# Fitting an antibody to a helix and strand of 15-hydroxyprostaglandin dehydrogenase

How does an antibody grip a surface that is both greasy and charged? Our site, on the NAD⁺-dependent 15-hydroxyprostaglandin dehydrogenase from Euthyneura, mixes both kinds of side chain along a helix, beside a strand with exposed backbone. Every polar group we cover loses water and needs a new partner.

Here is the target: MELSGKVVFITGAAQGLGKGYTEALLEKGAKVFFGDVNSTVGLATLTELQERFGEANVRFVAFDVTNHQQFKDAFALAVTEFGHVDIMVNNAGIMNEAKWELMISINFVSNLH

Here is the starting antibody Fv: VH: EVKLEESGGGLVQPGGSMKLSCAASGFTFRDFAMDWVRQSPEKGLEWVAEIESKADNYAIHYAESVKGRFTVSRDDSKSSVYLQMNSLRAEDTGIYYCSGLSVFYWGQGTLVTVSA VL: QVVLTQSPGIMSASPGEKVTITCSASSSVSAVYWFQQKPGTSPKLWIYSTSVLASGVPARFRGSGSGTSYSLTISRMEAEDAATYYCQQSDDDYVTFGGGTKLEIK

In silico complex, binder last:
């Protein structure tokens, strides 16, 4: 499975499962723009992941996914930093029925490659 | 690569009209708000107008200083945003920037001079 | 509408000095953005979400603040840092810029 050259925007990703997904995407050759409401944890994770995968391959934004304007600004920042976004993973708010289905669909497509 | 290119600036008399254009490329234009920001030595950077994407119903917002005189519009099929400026005043003189991606990316600007 | 007030308007710093530029908001905002502008060029996004450095911005830059009080700090001034810096916010449907701080090298 190959994600080289793909840009992924993932929310709720400073720690936990979202961080794990970010790491897996980076290991598959994707560039990742990750977001979280927790700026302190997000910046620490950014430093770690940039040391491991390179500054050009991972960036961070602090924002609240429930705030429509902040979400729009975060998406605009992803395009500003990486030029485009190929894949959106809305991991924030997590584990309700619709988000489970989204996460399964993304993982299923990735595994077929 | 993101590009924003303004055009249509020049010299105009007070009370006159002028239309600025901005051509965008390198991003999905229809998904983002577009803004006009101007710069003068006297006032620095001054936001002028914003037109939202289709997802936000093309909502339009103006700075109080231009409301009623300026009209912003967009054409998603041409990836372009426009600023119609009427009843121009000397204080409207400045460099007019087109900005996109929530004002995070800026063109090089076009100079508008309002002088008798 | 939120008014952003930057201080100082103009300042000079020697190489290696710590620089602090402030941005005060007339009412509480959720975040501030910083732009760097050099003569003859358009503004460039420098710091976003109050504290996150844009790509290519040197690590000597830092953003901080909350509520009505925000700052941009350079830990050690370098000649290439001479520029005008603007803060910006857009919590409402209106975009507001600070008046700018012109930073000069001594």
């Amino acid at each position: 499975m190959e994600l080289s050259g793909k840009v992924v925007f993932i929310t709720g990703a400073a720690q936990g499962l979202g961080k794990g997904y970010t790491e897996a995407l980076l290991e598959k050759g994707a560039k990742v723009f990750f977001g979280d409401v927790n700026s302190t944890v997000g910046l620490a994770t950014l430093t770690e992941l940039q040391e491991r995968f390179g500054e050009a391959n991972v960036r961070f934004v602090a924002f609240d996914v429930t705030n429509h304007q902040q979400f729009k600004d975060a998406f605009a920042l992803a395009v500003t930093e990486f030029g485009h976004v190929d894949i959106m993973v809305n991991n924030a708010g997590i584990m309700n029925e619709a988000k489970w289905e989204l996460m399964i669909s993304i993982n299923f497509v990735s595994n077929l490659h | 690569e993101v590009k924003l290119e303004e055009s249509g600036g020049g010299l105009v008399q007070p009370g006159g009209s002028m239309k600025l254009s901005c051509a965008a490329s390198g991003f999905t234009f229809r998904d983002f708000a577009m803004d006009w920001v101007r710069q003068s030595p006297e006032k620095g950077l001054e936001w002028v107008a914003e037109i939202e994407s289709k997802a936000d119903n093309y909502a339009i917002h103006y700075a109080e200083s231009v409301k009623g005189r300026f009209t912003v519009s967009r054409d998603d099929s041409k990836s372009s945003v426009y600023l119609q400026m009427n009843s121009l005043r000397a204080e409207d003189t400045g460099i007019y920037y087109c900005s996109g991606l929530s004002v995070f990316y800026w063109g090089q600007g076009t100079l508008v001079t309002v002088s008798a | 509408q939120v008014v952003l007030t930057q201080s100082p308007g103009i300042m000079s710093a020697s190489p290696g000095e710590k620089v602090t530029i402030t941005c005060s908001a007339s009412s509480s905002v959720s975040a501030v953005y910083w732009f760097q502008q050099k003569p003859g060029t358009s503004p460039k996004l420098w710091i976003y979400s109050t504290s996150v450095l844009a790509s290519g911005v040197p690590a000597r830059f830092r953003g901080s603040g909350s509520g009505t009080s925000y700052s941009l700090t350079i830990s050690r001034m370098e000649a290439e840092d001479a520029a005008t810096y603007y803060c910006q916010q857009s919590d409402d449907d209106y975009v507001t810029f600070g008046g700018g701080t012109k930073l000069e090298i001594k």

None of these binders has been made or assayed, so every structure and outcome is a computed prediction. Numbering runs sequentially along each chain. Antibody residues carry VH or VL, and all others belong to the target.

## Trial 1: VL Tyr48Pro

We begin in the framework, where VL Tyr48 hydrogen-bonds to the Phe60 backbone and rests against Val61 and Leu77. VL Tyr48Pro is predicted to be unfavorable for binding. Proline keeps only Leu77, and new contacts elsewhere apparently cannot make up for the tyrosine. We keep the starting design.

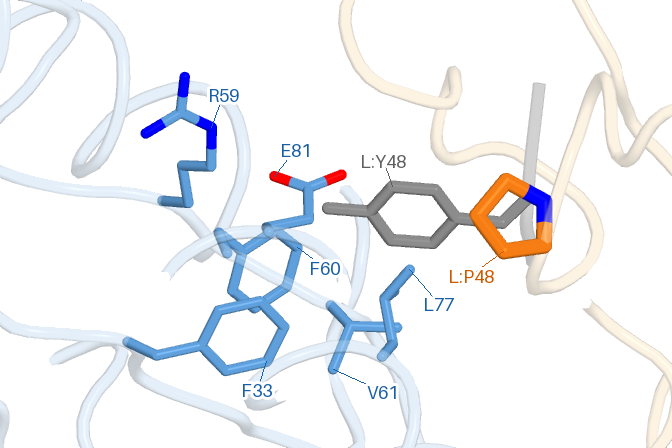
VL Tyr48Pro near Phe60, Val61 and Leu77, with the old side chain gray, the new one orange and target residues blue. Here and below, any dashes link polar atoms that lie close in one sampled model; only those that persist from model to model count as bonds in the text.

## Trial 2: VL Ser90Arg

In CDR-L3, VL Ser90 only grazes Gln69 and Asp73. If we make VL Ser90Arg, the antibody is expected to bind better. Arginine lies against Asp73 and forms a salt bridge, probably supplying the reach and charge that serine lacks. We carry it forward.

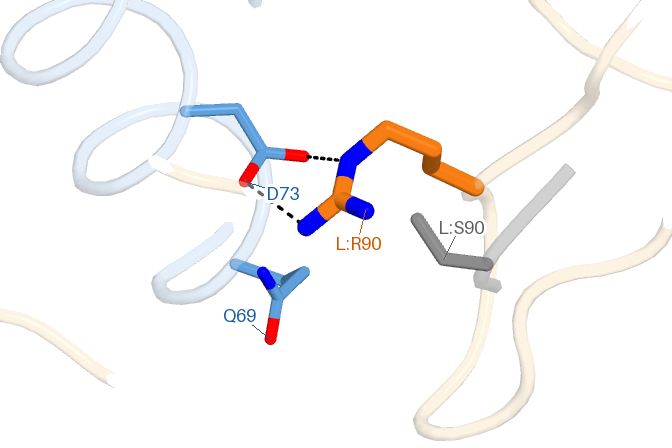
VL Ser90Arg beside Gln69 and Asp73.

## Trial 3: VL Tyr48Leu

VL Tyr48 now touches Leu77 and Glu81 while bonding to the Phe60 backbone. The modeled VL Tyr48Leu variant engages the target far less strongly than the best design so far. Leucine scarcely reaches Leu77, the hydrogen bond disappears and the antibody shifts. Hydrophobicity alone seems insufficient, so tyrosine stays.

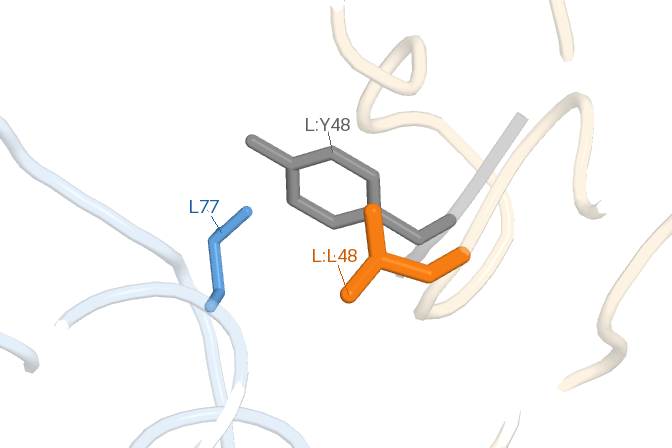
VL Tyr48Leu near Leu77, with the old binder laid onto the new pose.

## Trial 4: VH Phe104Tyr and VL Ser30Leu

VH Phe104, in CDR-H3, covers Asp73, Ala76 and Leu77, while VL Ser30, in CDR-L1, brushes Gln70. Built into the best design so far, VH Phe104Tyr and VL Ser30Leu roughly preserve predicted binding.

Tyrosine keeps Ala76 and Leu77 and hydrogen-bonds to the Asp73 backbone, and leucine reaches Val37, Ala62 and Phe63. The contacts do not explain why these additions bring no gain. Neither substitution is kept.

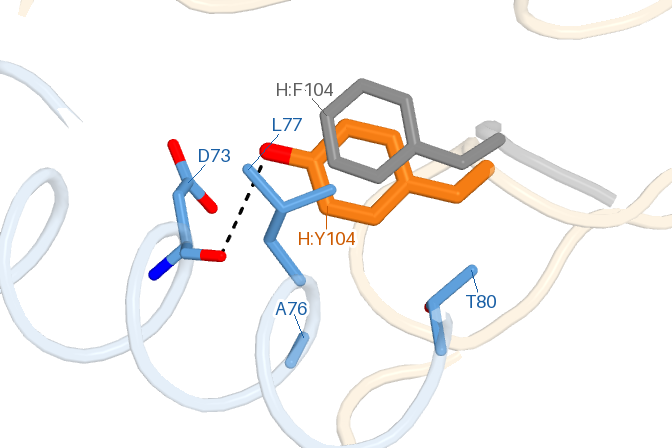
VH Phe104Tyr among Asp73, Ala76, Leu77 and Thr80.

## Trial 5: VL Ser51Thr and VL Asp93Tyr

VL Ser51, in CDR-L2, skims Leu43, and VL Asp93, in CDR-L3, has no lasting partner. The modeled complex suggests that VL Ser51Thr with VL Asp93Tyr leaves binding about unchanged. Threonine settles against Leu43 and tyrosine grazes Gln69, but VL Arg90 loses its salt bridge. Gains and losses may cancel, and we keep neither.

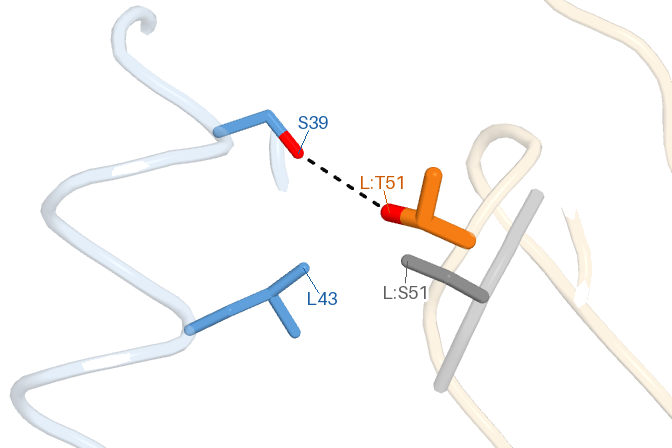
VL Ser51Thr near Ser39 and Leu43.

## Trial 6: VL Asp92Glu

Also in CDR-L3, VL Asp92 makes glancing contact with Gln69. VL Asp92Glu is predicted to be neutral for binding. The longer acid finds no steady partner, so probably little is at stake. Aspartate stays.

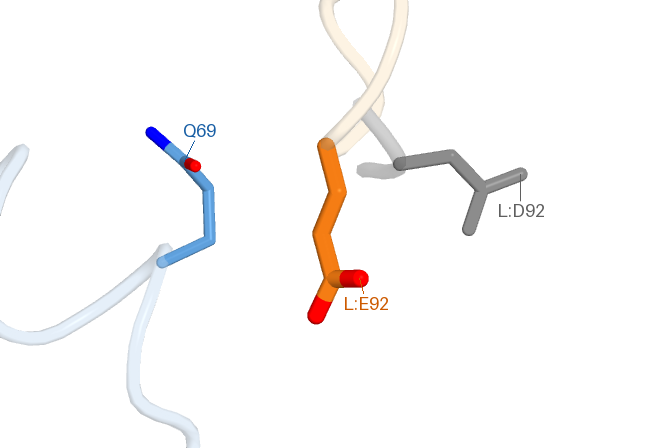
VL Asp92Glu near Gln69.

## Trial 7: VH Leu101Phe

In CDR-H3, VH Leu101 leans on Val79 of the helix. With VH Leu101Phe, the antibody is expected to bind worse. The ring still meets Val79, but VH Phe32 loses Ala76, suggesting that the extra bulk disturbs nearby packing. We retain leucine.

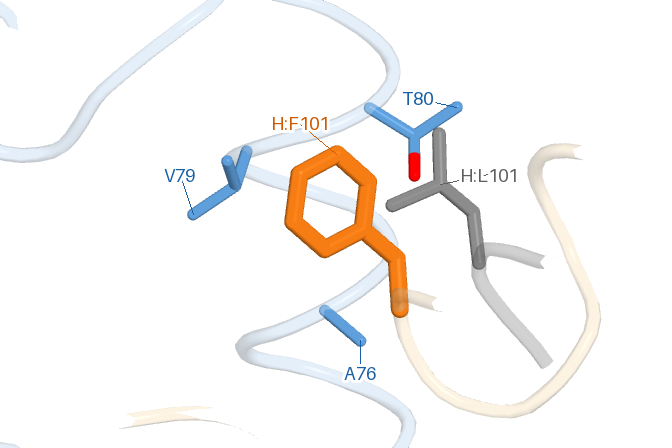
VH Leu101Phe beside Ala76, Val79 and Thr80.

## Trial 8: VL Ser30Gly and VL Tyr48Lys

VL Ser30 brushes Gln70, and VL Tyr48 spans the Phe60 backbone, Leu77 and Glu81. The variant with VL Ser30Gly and VL Tyr48Lys is computed to engage the target far less strongly than the best design so far.

Glycine makes no steady contact. Lysine keeps the backbone bond and Leu77, and even forms a salt bridge with Glu81, but VL Ser55 loses both its hydrogen bonds to that residue. The missing ring is a plausible cause, although glycine could contribute. We discard both.

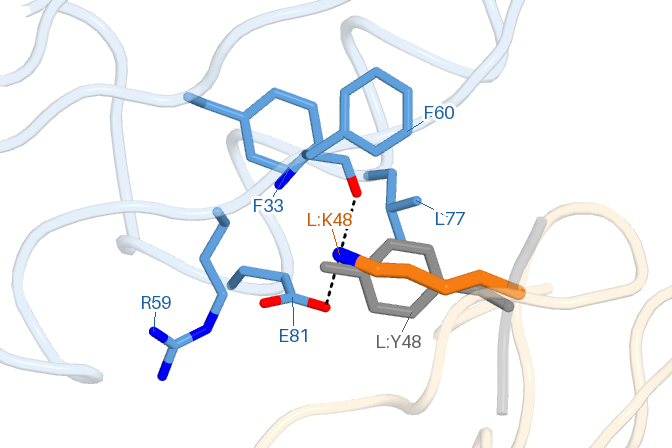
VL Tyr48Lys near Phe60, Leu77 and Glu81.

## Trial 9: VH Phe104Leu and VL Ser55Asn

VH Phe104 covers Asp73, Ala76 and Leu77, while VL Ser55, in CDR-L2, bonds twice to Glu81. Introduced together, VH Phe104Leu and VL Ser55Asn loosen predicted binding. Leucine gives up Asp73. Asparagine keeps the backbone bond to Glu81 but turns its side chain to Arg59. Either change could be responsible, and neither goes forward.

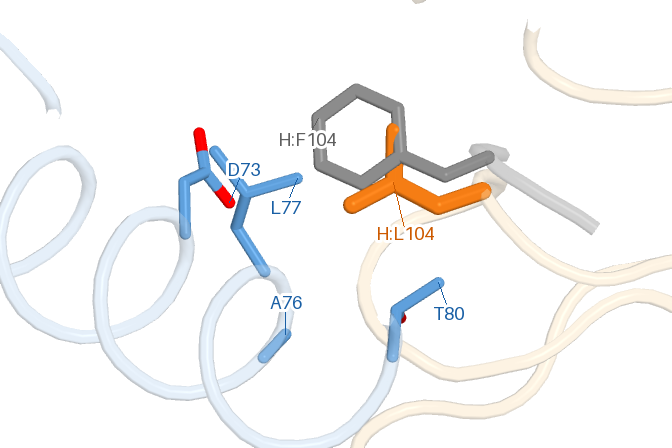
VH Phe104Leu among Asp73, Ala76, Leu77 and Thr80.

## Trial 10: VL Ser30Gln and VL Ser51Ala

These two serines just reach Gln70 and Leu43, respectively. The modeled complex suggests that VL Ser30Gln with VL Ser51Ala tightens binding. Glutamine hydrogen-bonds to Gln70, and alanine sits against Leu43. Each seems to match its partner's chemistry, though we cannot divide the credit. Both go forward.

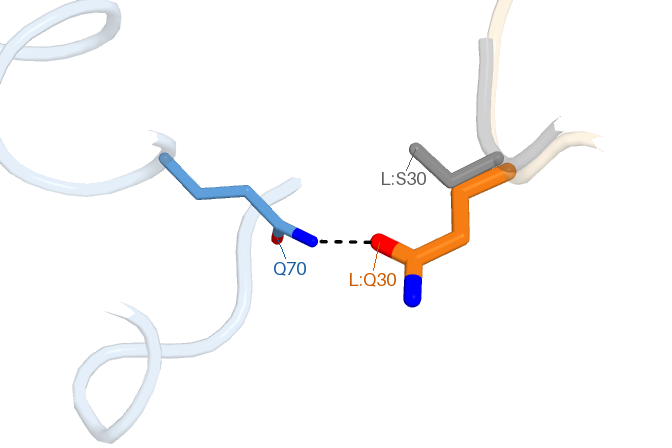
VL Ser30Gln beside Gln70.

## Trial 11: VL Arg90Tyr

VL Arg90 now touches Gln69 and pairs with the charge of Asp73. VL Arg90Tyr is predicted to be strongly unfavorable for binding. Tyrosine reaches Asp73 but forms no salt bridge, probably covering the acid without compensating its charge. Arginine stays.

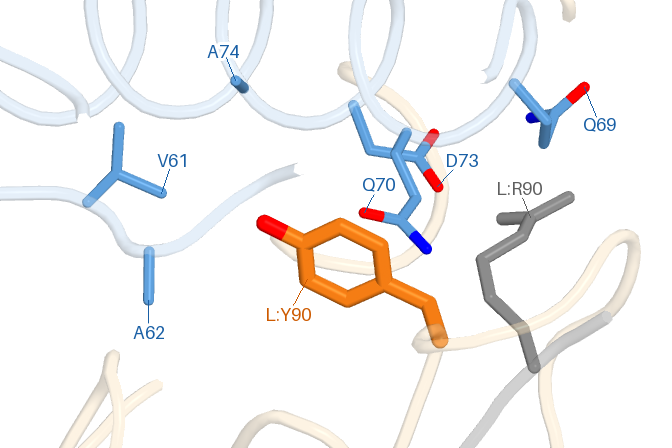
VL Arg90Tyr near Gln69, Gln70 and Asp73.

## Trial 12: VL Ala31Met

In CDR-L1, VL Ala31 has no consistent contact with the target. If we make VL Ala31Met, the antibody is expected to bind better. Methionine lightly touches Ala62 and Gln70, and VL Val52 gains contact with Phe60. The flexible chain may help seat the loops, although such light contacts explain little. We keep it.

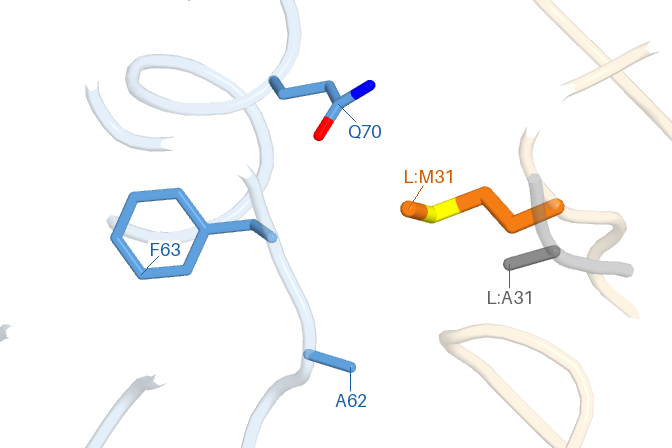
VL Ala31Met near Ala62, Phe63 and Gln70.

## Trial 13: VL Ser49Asn and VL Leu53Ile

In CDR-L2, VL Ser49 nestles against Ala62 and hydrogen-bonds to its backbone, while the backbone of VL Leu53 bonds to Arg59. The modeled variant with VL Ser49Asn and VL Leu53Ile engages the target far less strongly than the best design so far.

Asparagine keeps the Ala62 bond but loses the packing, isoleucine loses the Arg59 bond, and VL Val52 leaves Phe60. Added bulk or branching near the backbone may spoil the fit along the strand. We drop both.

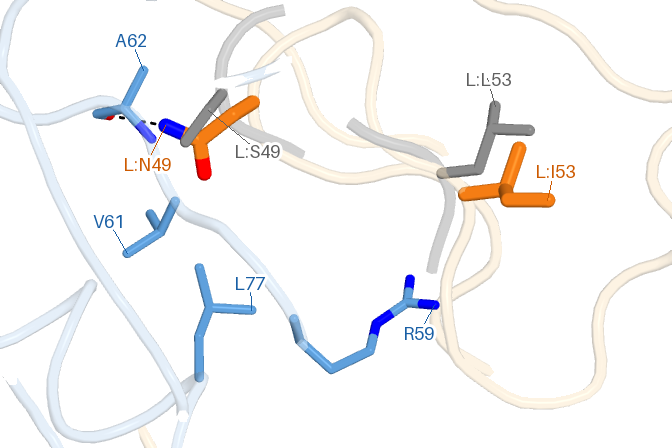
VL Ser49Asn and VL Leu53Ile near Arg59, Val61, Ala62 and Leu77.

## Trial 14: VH Ala55Ser

VH Ala55, in CDR-H2, has no steady target partner. Engineered into the best design so far, VH Ala55Ser preserves predicted binding. Serine finds no partner either, presumably lying too far away. Alanine remains.

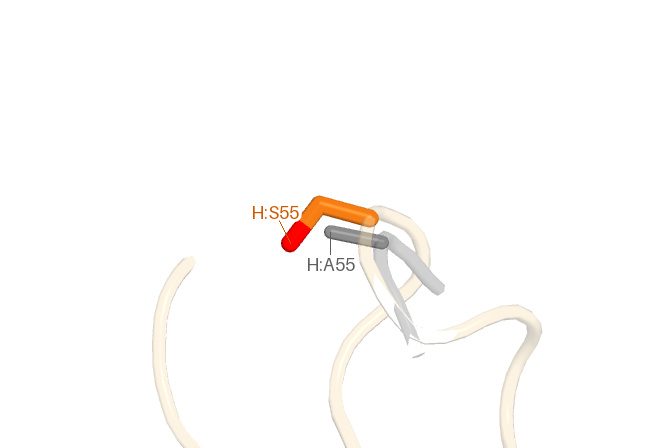
VH Ala55Ser, with no target residue close enough to draw.

## Trial 15: VL Ser49Ile and VL Arg90Asn

VL Ser49 holds Ala62, while VL Arg90 touches Gln69 and makes its salt bridge with Asp73. Modeling suggests that VL Ser49Ile with VL Arg90Asn greatly loosens binding. The antibody cannot be placed reliably, so its new contacts are unknown. Removing both a hydroxyl and a positive charge plausibly costs two anchors. We keep neither substitution.

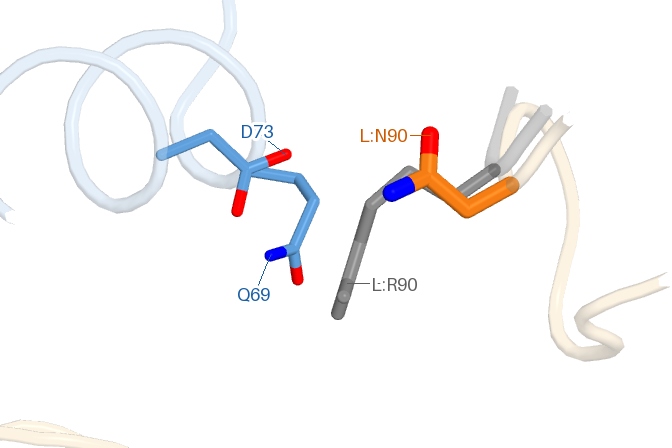
VL Arg90Asn near Gln69 and Asp73, with the variant laid onto the earlier design's pose.

## Trial 16: VL Gln30Asp and VL Arg90Lys

VL Gln30 hydrogen-bonds to Gln70, and VL Arg90 meets Gln69 and Asp73. Together, VL Gln30Asp and VL Arg90Lys are predicted to be neutral for binding. Aspartate still bonds to Gln70 and lysine still forms the Asp73 salt bridge, so the essential chemistry seems to survive. We stay with glutamine and arginine.

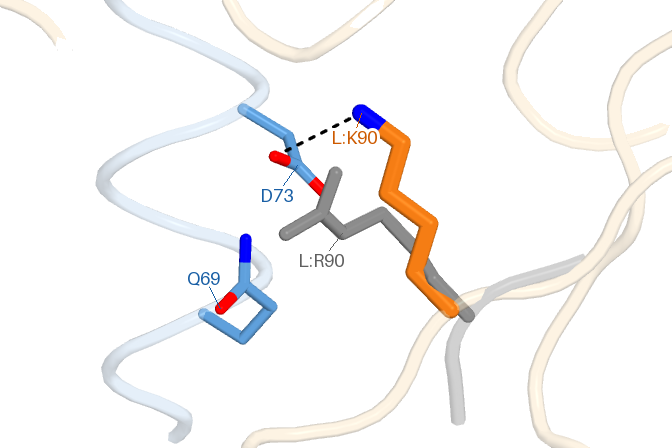
VL Arg90Lys beside Gln69 and Asp73.

## Trial 17: VL Ser55Ala

VL Ser55 now bonds to Glu81 only through its own backbone. With VL Ser55Ala, the antibody is expected to bind about equally well. Alanine makes the same bond, which suggests that the hydroxyl is dispensable here. Serine stays.

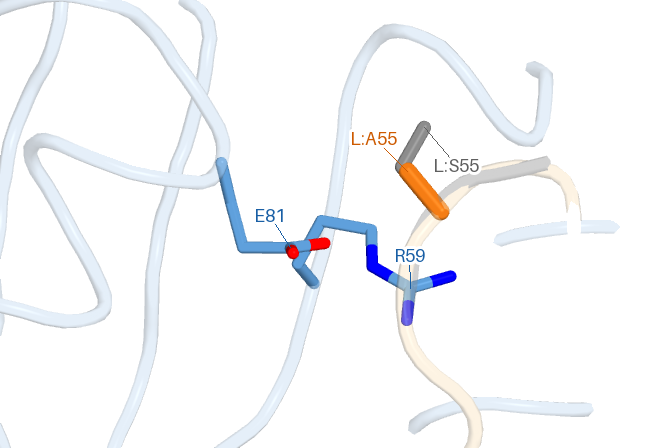
VL Ser55Ala near Arg59 and Glu81.

## The resulting design

The best design overall carries VL Ser30Gln, VL Ala31Met, VL Ser51Ala and VL Ser90Arg. It is predicted to bind far better than the start, and its interface is modeled with confidence.

Here is its sequence: VH: EVKLEESGGGLVQPGGSMKLSCAASGFTFRDFAMDWVRQSPEKGLEWVAEIESKADNYAIHYAESVKGRFTVSRDDSKSSVYLQMNSLRAEDTGIYYCSGLSVFYWGQGTLVTVSA VL: QVVLTQSPGIMSASPGEKVTITCSASSSVQMVYWFQQKPGTSPKLWIYSTAVLASGVPARFRGSGSGTSYSLTISRMEAEDAATYYCQQRDDDYVTFGGGTKLEIK

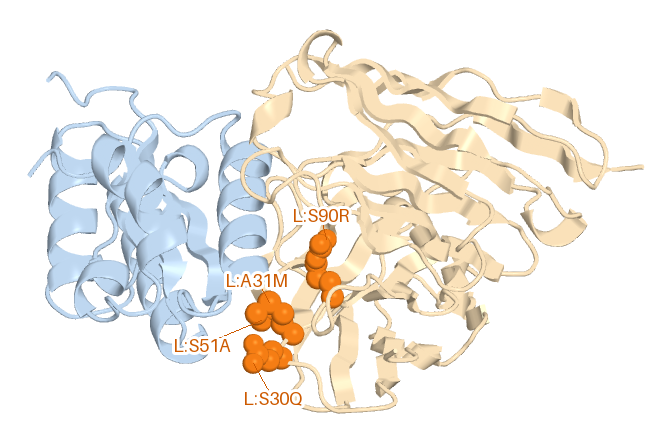
The whole final complex, with the target pale blue, the binder pale orange and side chains that differ from the start as orange spheres.

## What this target wants

The predictions favor a long, positive side chain at VL 90, facing Asp73: arginine, or apparently lysine. They favor tyrosine at VL 48, linking the Phe60 backbone to Leu77. Along the strand, they favor keeping small, polar VL Ser49 and the backbone bond of VL Leu53, though neither is varied alone.

The helix's hydrophobic face is covered by VH Phe32, VH Leu101 and an aromatic ring at VH 104. VH Glu52 and VH Asp56, never varied, pair with Lys72. At the rim, the predictions favor methionine at VL 31, and a hydrogen-bonding partner for Gln70 at VL 30 together with alanine at VL 51.

They argue against removing the ring at VL 48 or the charge at VL 90, enlarging VH Leu101, or reshaping CDR-L2 where it meets the strand. Extra contacts alone do not guarantee better predicted binding.